The target is the Tol-pal system-associated acyl-CoA thioesterase from Moraxella atlantae.

Target sequence: MFCQHYRVYLEDTDAGGIVYHANHLKFFERVRRDWLRESGLAGYFYADHSAAHATSEHLAHTQFVVQHAEVRYHAPLLLDSLLTVTVQSCIAKAASLSLMQAIFVEQMCLCDAQITLVCVQKHPQTGRLRPTRLPTDFLALLS

Starting binder sequence: SEEREAIIQMENVRAELVKVGGEFYLKAYDKDGNELLNEQLDIPPDKFEEALDVAIDVFSVLRKAYKALQ

The predicted pose of the binder on its target:
Amino acid sequence: MFCQHYRVYLEDTDAGGIVYHANHLKFFERVRRDWLRESGLAGYFYADHSAAHATSEHLAHTQFVVQHAEVRYHAPLLLDSLLTVTVQSCIAKAASLSLMQAIFVEQMCLCDAQITLVCVQKHPQTGRLRPTRLPTDFLALLS
Amino acid sequence: SEEREAIIQMENVRAELVKVGGEFYLKAYDKDGNELLNEQLDIPPDKFEEALDVAIDVFSVLRKAYKALQ
């Protein structure tokens, strides 16, 4: 469905040249952001004041938050490896999005994940993030 | 007082879609009546079917996460 390539740099690794296990989630997030950026929906992932989400006003207050992640680590990711990070499949419901994502080196799957996101809208007065229906422009990308 | 719009019953958890002050909320309770969840939904007050669809989905997602914490 979508993929992107990332080189593992020293900052991604511990002292032994192995990617620290939390950083797999950062690679998964990067590919989701790249996927939406290439689809014209980059604003869905910007929720802070430093982001360029102001370029799309209807997206400025809508975001996806990770509610649940199931990650399986099959083998370590090594310094200087070229990762292929994927969005394999996407299932949308009324307010949630379930993704299957994976990390490959060459053709070997070294990590996979099922990630559940909830679509939320920031309350204009309280700032509270409230679950909302998936936007129709987002759903149009999945058809 | 609040108006109960729908009840979603599962094994050890009861969830309710309620309207308080014209706003939809998803509330959930354990079998002892302790409040596990109280989420305001971003759904207009005249859109009950949308609120119900969102509430069912969100409750299902949070129940899955709750099981992972057990």

Every structure and binding outcome described here is computed rather than measured.

## Mutant 1: Q40E/D42A

There is reason to expect that Q40E/D42A strengthens binding to the target. On a binder strand, Gln40 rests against the target's Arg130. Glu40 keeps that contact and adds salt bridges to Arg128 and Arg130, as suits an acid beside basic residues.

In the following binder loop, Ala42 gives up Asp42's salt bridge to Arg130 and side-chain hydrogen bond to the target's Thr132, but the backbone hydrogen bonds with the target's Pro131 and Thr132 survive. The binder's Glu23 now pairs with Arg130, and its Ile43 and Val54 gain contacts. Neither swap can be credited alone, and both carry forward as the running best.

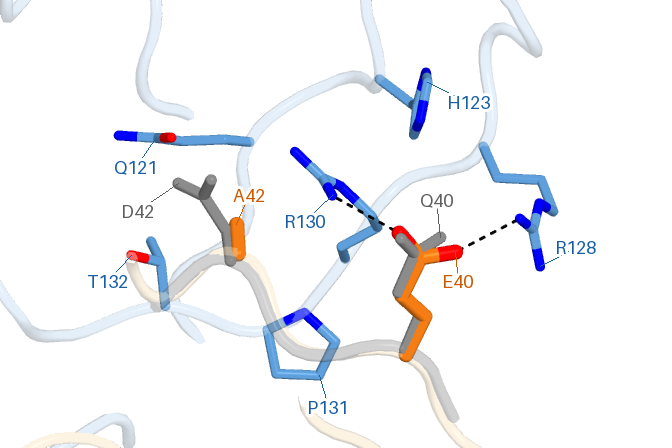
Q40E/D42A near the target's Arg128, Arg130, Pro131 and Thr132, with old side chains gray, new ones orange and target residues blue. Each close-up shows one of several predicted models, with close polar atoms joined by dashes; the discussion ignores those that don't recur across predictions.

## Mutant 2: E40F/I43L

The E40F/I43L variant is predicted to bind far less tightly than the running best. Phe40 still lies against the target's Arg130, but an uncharged ring cannot form salt bridges. Leu43 only grazes the target's Thr132, which Ile43 contacted well. A new salt bridge from the binder's Glu39 to the target's Arg128 evidently does not compensate, and the swaps are dropped.

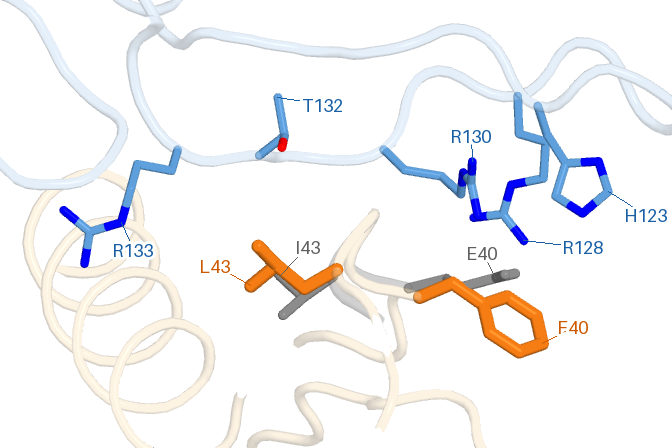
E40F/I43L with the target's Arg128, Arg130 and Thr132.

## Mutant 3: E50D

Modeling suggests that with E50D the binder retains about the same affinity. Glu50, on the binder's helix, touches the target's Arg133. The shorter Asp50 adds a salt bridge to it, as does the binder's Asp53, while Ile43 loses contact with the target's Thr132. These changes may offset each other, and the running best stands.

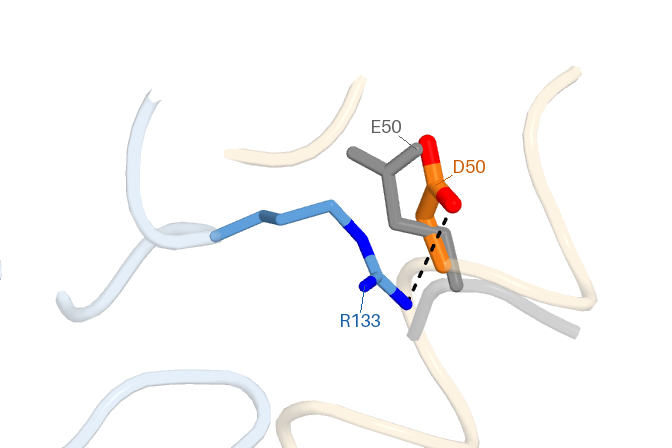
E50D beside the target's Arg133.

## Mutant 4: E23A

With E23A, the binder is expected to hold the target about as firmly. Alanine at this strand position removes a salt bridge to the target's Arg130, and the binder's Glu40 also loses its bridge to Arg128. Both links seem dispensable, perhaps because Glu40 still pairs with Arg130. The swap is not kept.

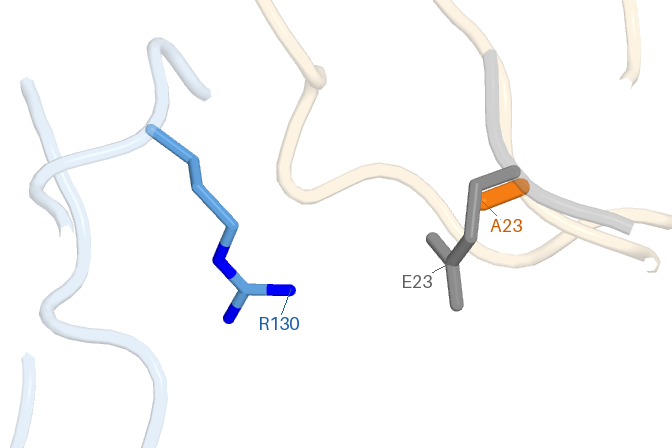
E23A beside the target's Arg130.

## Mutant 5: E40F/K64Y

For E40F/K64Y, the prediction is a loss of affinity. Phe40 again touches the target's Arg130 without Glu40's salt bridges. On the binder's helix, Lys64 only brushes the target's Glu70 and Gln114, and Tyr64 makes no lasting contact. Both mutants containing Phe40 fare worse, which points toward the missing charge, though neither isolates it. Both swaps are discarded.

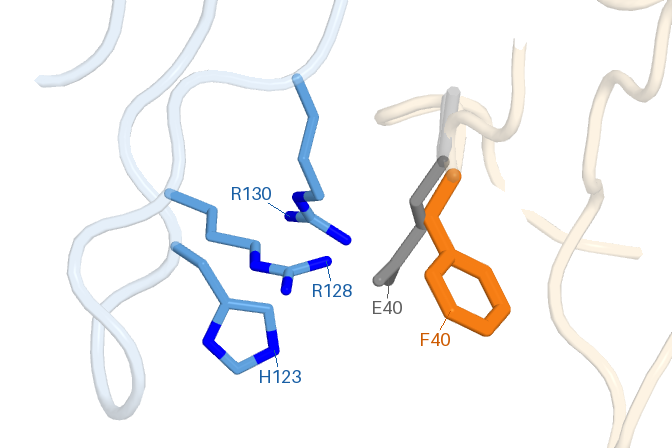
E40F with the target's His123, Arg128 and Arg130.

## Mutant 6: D57L

There is reason to expect that D57L makes binding much weaker. From the binder's helix, Asp57 contacts the target's Lys93 and hydrogen-bonds to the backbone of Ala94, Ala95 and Ser96, as well as to the Ser96 side chain. A carboxylate is well suited to such a cluster of donors, whereas leucine's side chain accepts no hydrogen bonds. The mutant cannot be placed reliably on the target, suggesting that Asp57 is an anchor, and the aspartate stays.

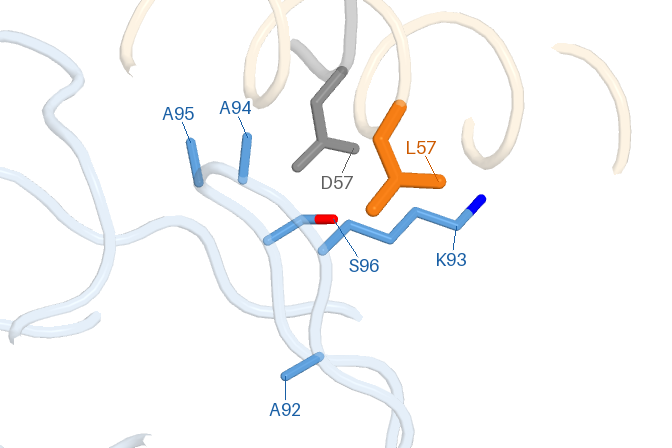
D57L laid onto the earlier design's pose, near the target's Lys93, Ala94, Ala95 and Ser96.

## Mutant 7: E39V/V54Y/A68S

The E39V/V54Y/A68S variant is modeled as binding far less tightly than the running best, and its position on the target is uncertain. Before the swaps, the binder's helical Val54 nestles among the target's Ala95, Pro131, Thr132 and Arg133, where tyrosine may be too bulky. Glu39, on a strand, only skims Pro131, and Ala68, in a loop, has no steady partner. Crowding is plausible but not isolated, and none of the swaps is kept.

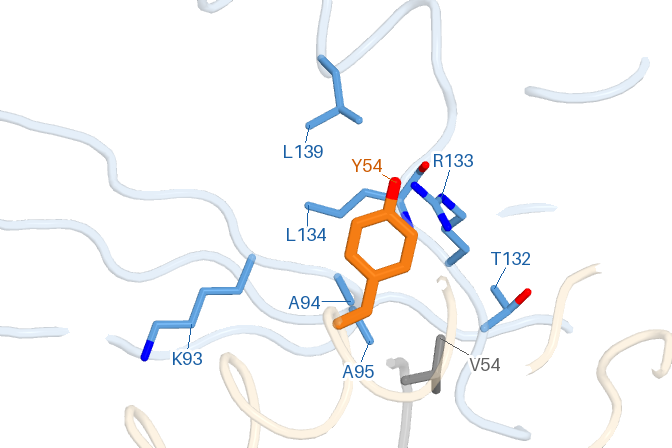
V54Y laid onto the earlier design's pose, near the target's Ala95, Thr132 and Arg133.

## Mutant 8: S60E

Modeling suggests that the binder gains affinity with S60E. Neither serine nor glutamate at this helix position keeps steady contact with the target, so contacts do not explain the gain. Glutamate may stabilize the helix or complement the site's positive charge from a distance. This mutant becomes the running best.

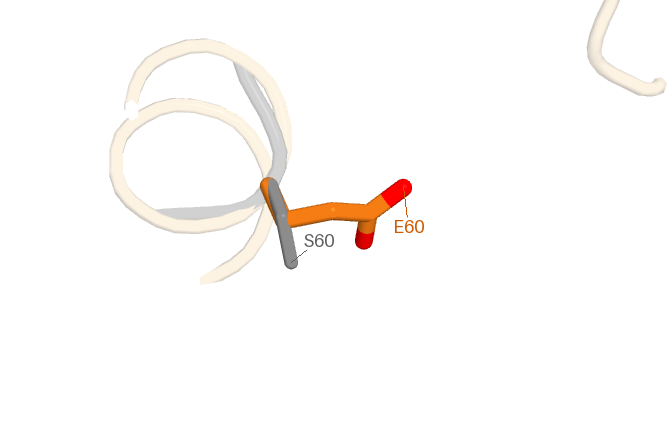
S60E, with no target residue close enough to be drawn.

## Mutant 9: E23D/E40Y/A65P

With E23D/E40Y/A65P, the binder is predicted to hold the target much less firmly. The shorter Asp23 no longer reaches the target's Arg130. Tyr40 lies against the target's His123, Arg128 and Arg130, but forms no salt bridges. Pro65 loosens Ala65's contact with the target's His68 and could distort the binder's helix, and Val54 slips off the target's Pro131. Since Glu23 was dispensable earlier, the other swaps are the likelier causes. All are dropped.

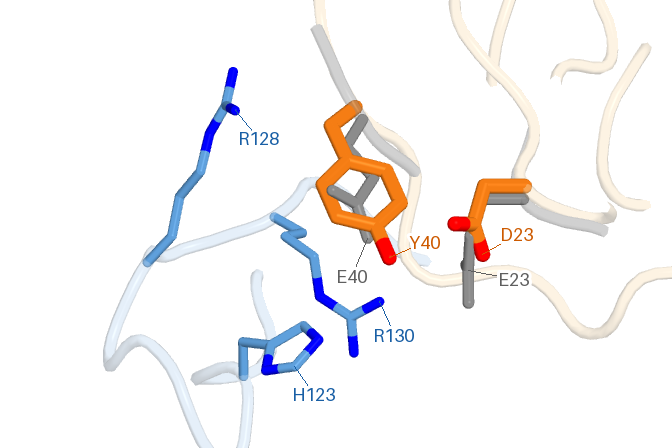
E23D/E40Y with the target's His123, Arg128 and Arg130.

## Mutant 10: E39I

For E39I, the prediction is a large loss of affinity. The binder's Glu39 makes only glancing contact with the target's Pro131, yet isoleucine leaves the complex without a dependable arrangement. That contact hardly explains the result, though the lost negative charge might matter. It also means that E39V could have contributed to the outcome of mutant 7. Glu39 stays.

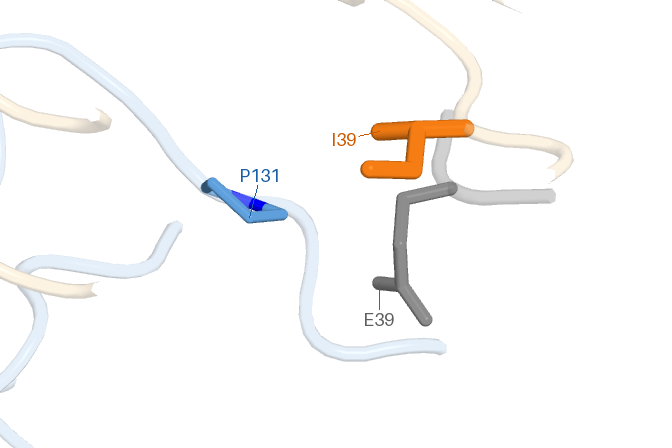
E39I laid onto the earlier design's pose, beside the target's Pro131.

## Mutant 11: E40G

There is reason to expect that E40G weakens binding greatly. The salt bridges to the target's Arg128 and Arg130 vanish, Gly40 makes no steady contact, and the binder shifts on the target. This single swap shows that the position matters, although glycine removes charge and bulk together and may also loosen the strand. The running best is unchanged.

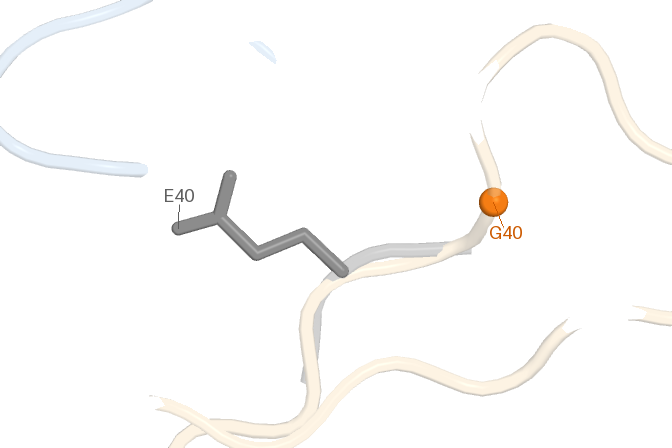
E40G with the old binder laid onto the new pose, and no target residue close enough to be drawn.

## Mutant 12: E40Q/E49L/E50I

The E40Q/E49L/E50I variant is computed to bind far less tightly than the running best, with no trustworthy placement on the target. The swaps remove the acid that pairs with the target's Arg128 and Arg130, the acid beside its Arg133, and the helix residue Glu49, which has no steady contact. Stripping so much negative charge probably suits this arginine-rich surface poorly. None carries forward.

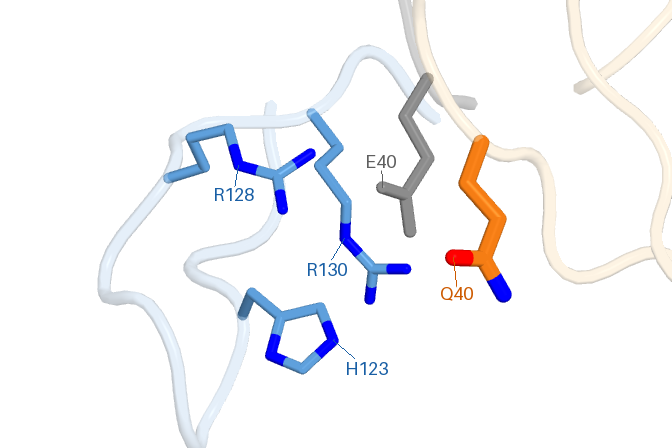
E40Q laid onto the earlier design's pose, near the target's His123, Arg128 and Arg130.

## Mutant 13: E40N/E50K

Modeling suggests that E40N/E50K costs the binder much of its affinity. No reliable binding arrangement emerges, so the explanation rests on the old contacts. Neutral Asn40 cannot replace the salt bridges to the target's Arg128 and Arg130, and Lys50 would bring a like charge toward its Arg133. Either could be responsible, and both are dropped.

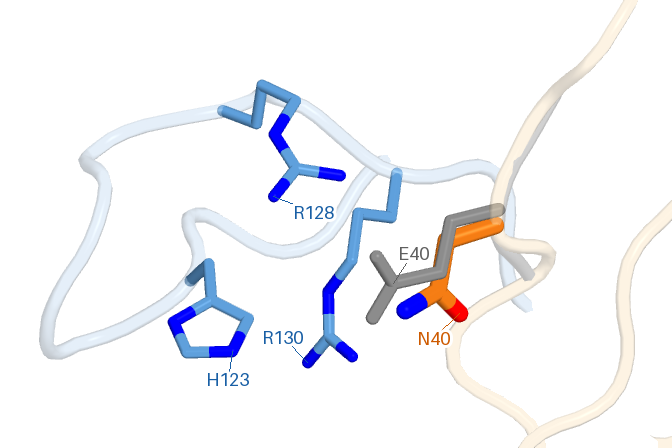
E40N laid onto the earlier design's pose, near the target's His123, Arg128 and Arg130.

## Mutant 14: V61S

With V61S, the binder is expected to hold the target much less firmly. Val61, on the binder's helix, sits against Gln67 and Thr116 on the target's strands. The smaller, polar serine only grazes these and Ser96. Farther away, Glu23 and Glu40 lose their bridges to the target's Arg130 and Arg128, respectively. Mutant 4 tolerated those same losses, so the missing nonpolar contact is the likelier cause. Val61 stays.

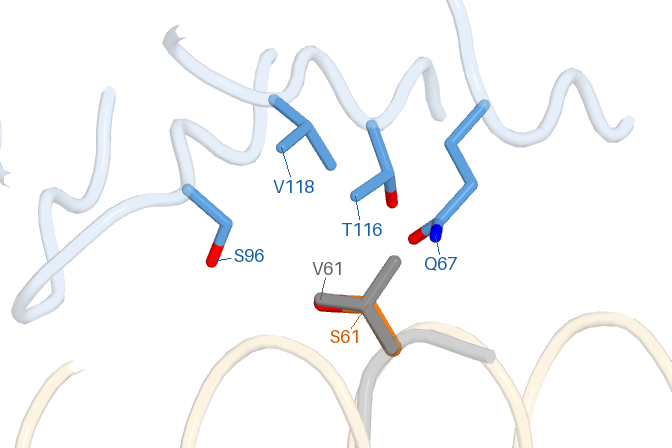
V61S with the target's Gln67, Ser96, Thr116 and Val118.

## Mutant 15: E50D/L52K/D53E

For E50D/L52K/D53E, the prediction is a gain in affinity. All the swaps lie on the binder's helix. Asp50 adds a salt bridge to the target's Arg133, and Glu53 pairs with that arginine too, where Asp53 only brushed the target's Ala94. Position 52 has no steady contact before or after, while the binder's Glu39 settles against the target's Pro131.

E50D alone made little difference on an earlier design, so the gain may depend on the longer Glu53, on Lys52 or on the combination. All three carry forward in the new running best.

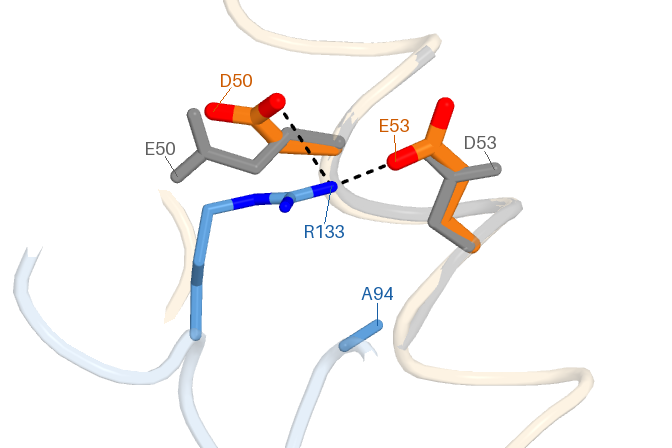
E50D/D53E with the target's Ala94 and Arg133.

## Mutant 16: E40Q/I43P

There is reason to expect that E40Q/I43P makes binding weaker. Gln40 touches the target's Arg130 but forms no salt bridges, and Pro43 loses Ile43's contact with the target's Thr132. The binder's Asp50 trades its salt bridge and close contact with the target's Arg133 for a backbone hydrogen bond, and Val54 leaves the target's Ala95. Lost charge and a stiffened loop may both contribute. Neither swap is kept.

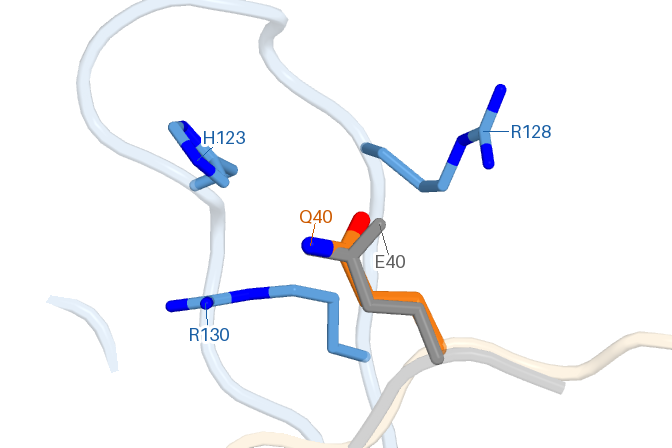
E40Q with the target's His123, Arg128 and Arg130.

## Mutant 17: A42G/Y66F

The A42G/Y66F variant is predicted to bind about as tightly as the running best. Gly42 loses alanine's contacts with the target's Gln121 and Arg130 but preserves the backbone hydrogen bonds with Pro131 and Thr132, so this position seems to work mainly through its backbone. In another binder loop, Phe66 gives up only Tyr66's faint contact with the target's Gln67. The running best stands.

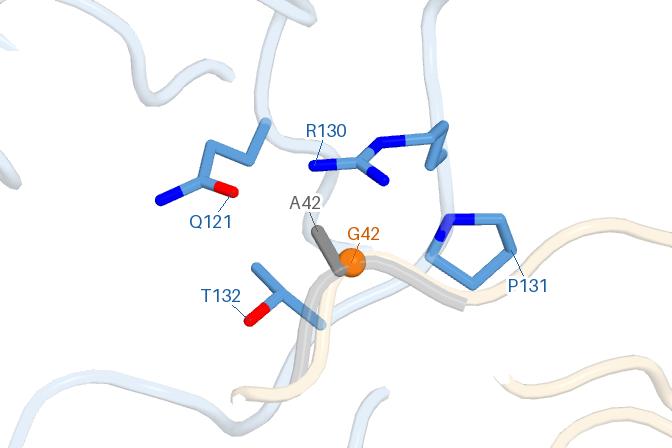
A42G with the target's Gln121, Arg130, Pro131 and Thr132.

## Mutant 18: E40R/L41A/Y66M

Modeling suggests that the binder loses a great deal of affinity with E40R/L41A/Y66M. Arg40 replaces the salt bridges with a like charge near the target's Arg130. Ala41 scarcely reaches the target's Pro131, which Leu41 contacted well, and Met66 has no steady partner. The binder's Glu23 and Ala42 also disengage from Arg130, and Glu39 from Pro131. Repulsion and lost nonpolar contact probably combine, and the swaps are dropped.

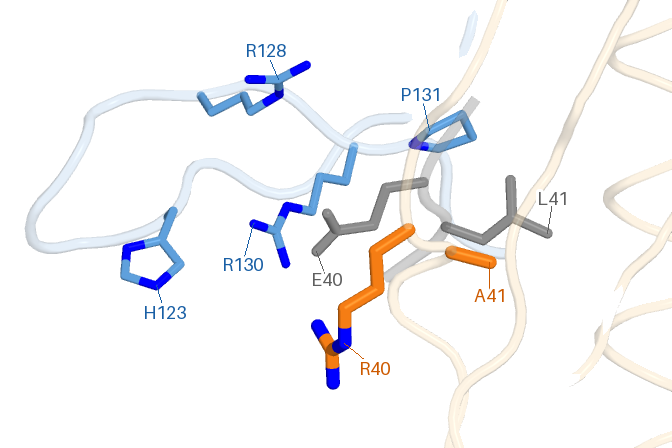
E40R/L41A with the target's Arg128, Arg130 and Pro131.

## The final design

The best design overall is mutant 15, which carries Q40E/D42A/E50D/L52K/D53E/S60E. Its interface is modeled with confidence, and it is predicted to bind far more strongly than the starting binder.

Final binder sequence: SEEREAIIQMENVRAELVKVGGEFYLKAYDKDGNELLNEELAIPPDKFEDAKEVAIDVFEVLRKAYKALQ

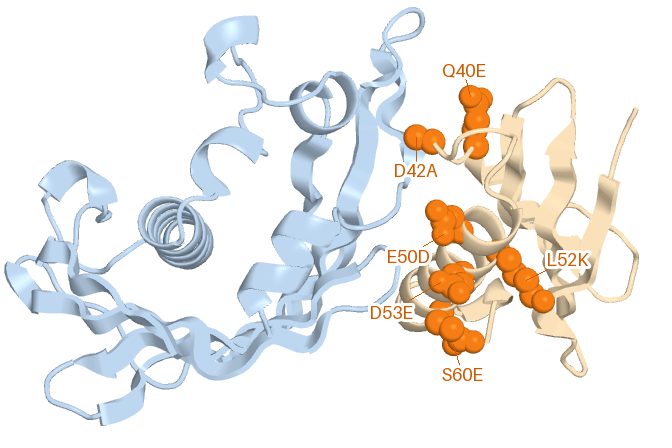
The whole final complex, with the target pale blue, the binder pale orange and side chains that differ from the start as orange spheres.

## What this target wants from a binder

The predictions favor acids facing the target's arginines: Glu40 toward Arg128 and Arg130, and Asp50 with Glu53 toward Arg133. They also favor Asp57, whose carboxylate hydrogen-bonds to the target's Ala94 to Ser96 segment. Glu39 and Glu60 are preferred for reasons the contacts leave unclear, while Glu23 appears optional.

Between these polar sites, the favored design uses medium-sized nonpolar side chains. The binder's Leu41, Val54 and Val58 meet the target's Pro131, Ile43 meets Thr132, and Val61 and Leu62 meet Gln67. Of these, only Val61 is tested alone. Binder position 42 can be small, provided its backbone still pairs with the target's Pro131 and Thr132.

The predictions argue against replacing Glu40 with a neutral or basic residue, putting leucine at binder position 57 or isoleucine at 39, and shrinking Val61 to serine. With less certainty, because these swaps come in combinations, they also discourage removing the acid at 50, enlarging Val54, trimming Leu41, replacing Ile43 and placing proline at 65.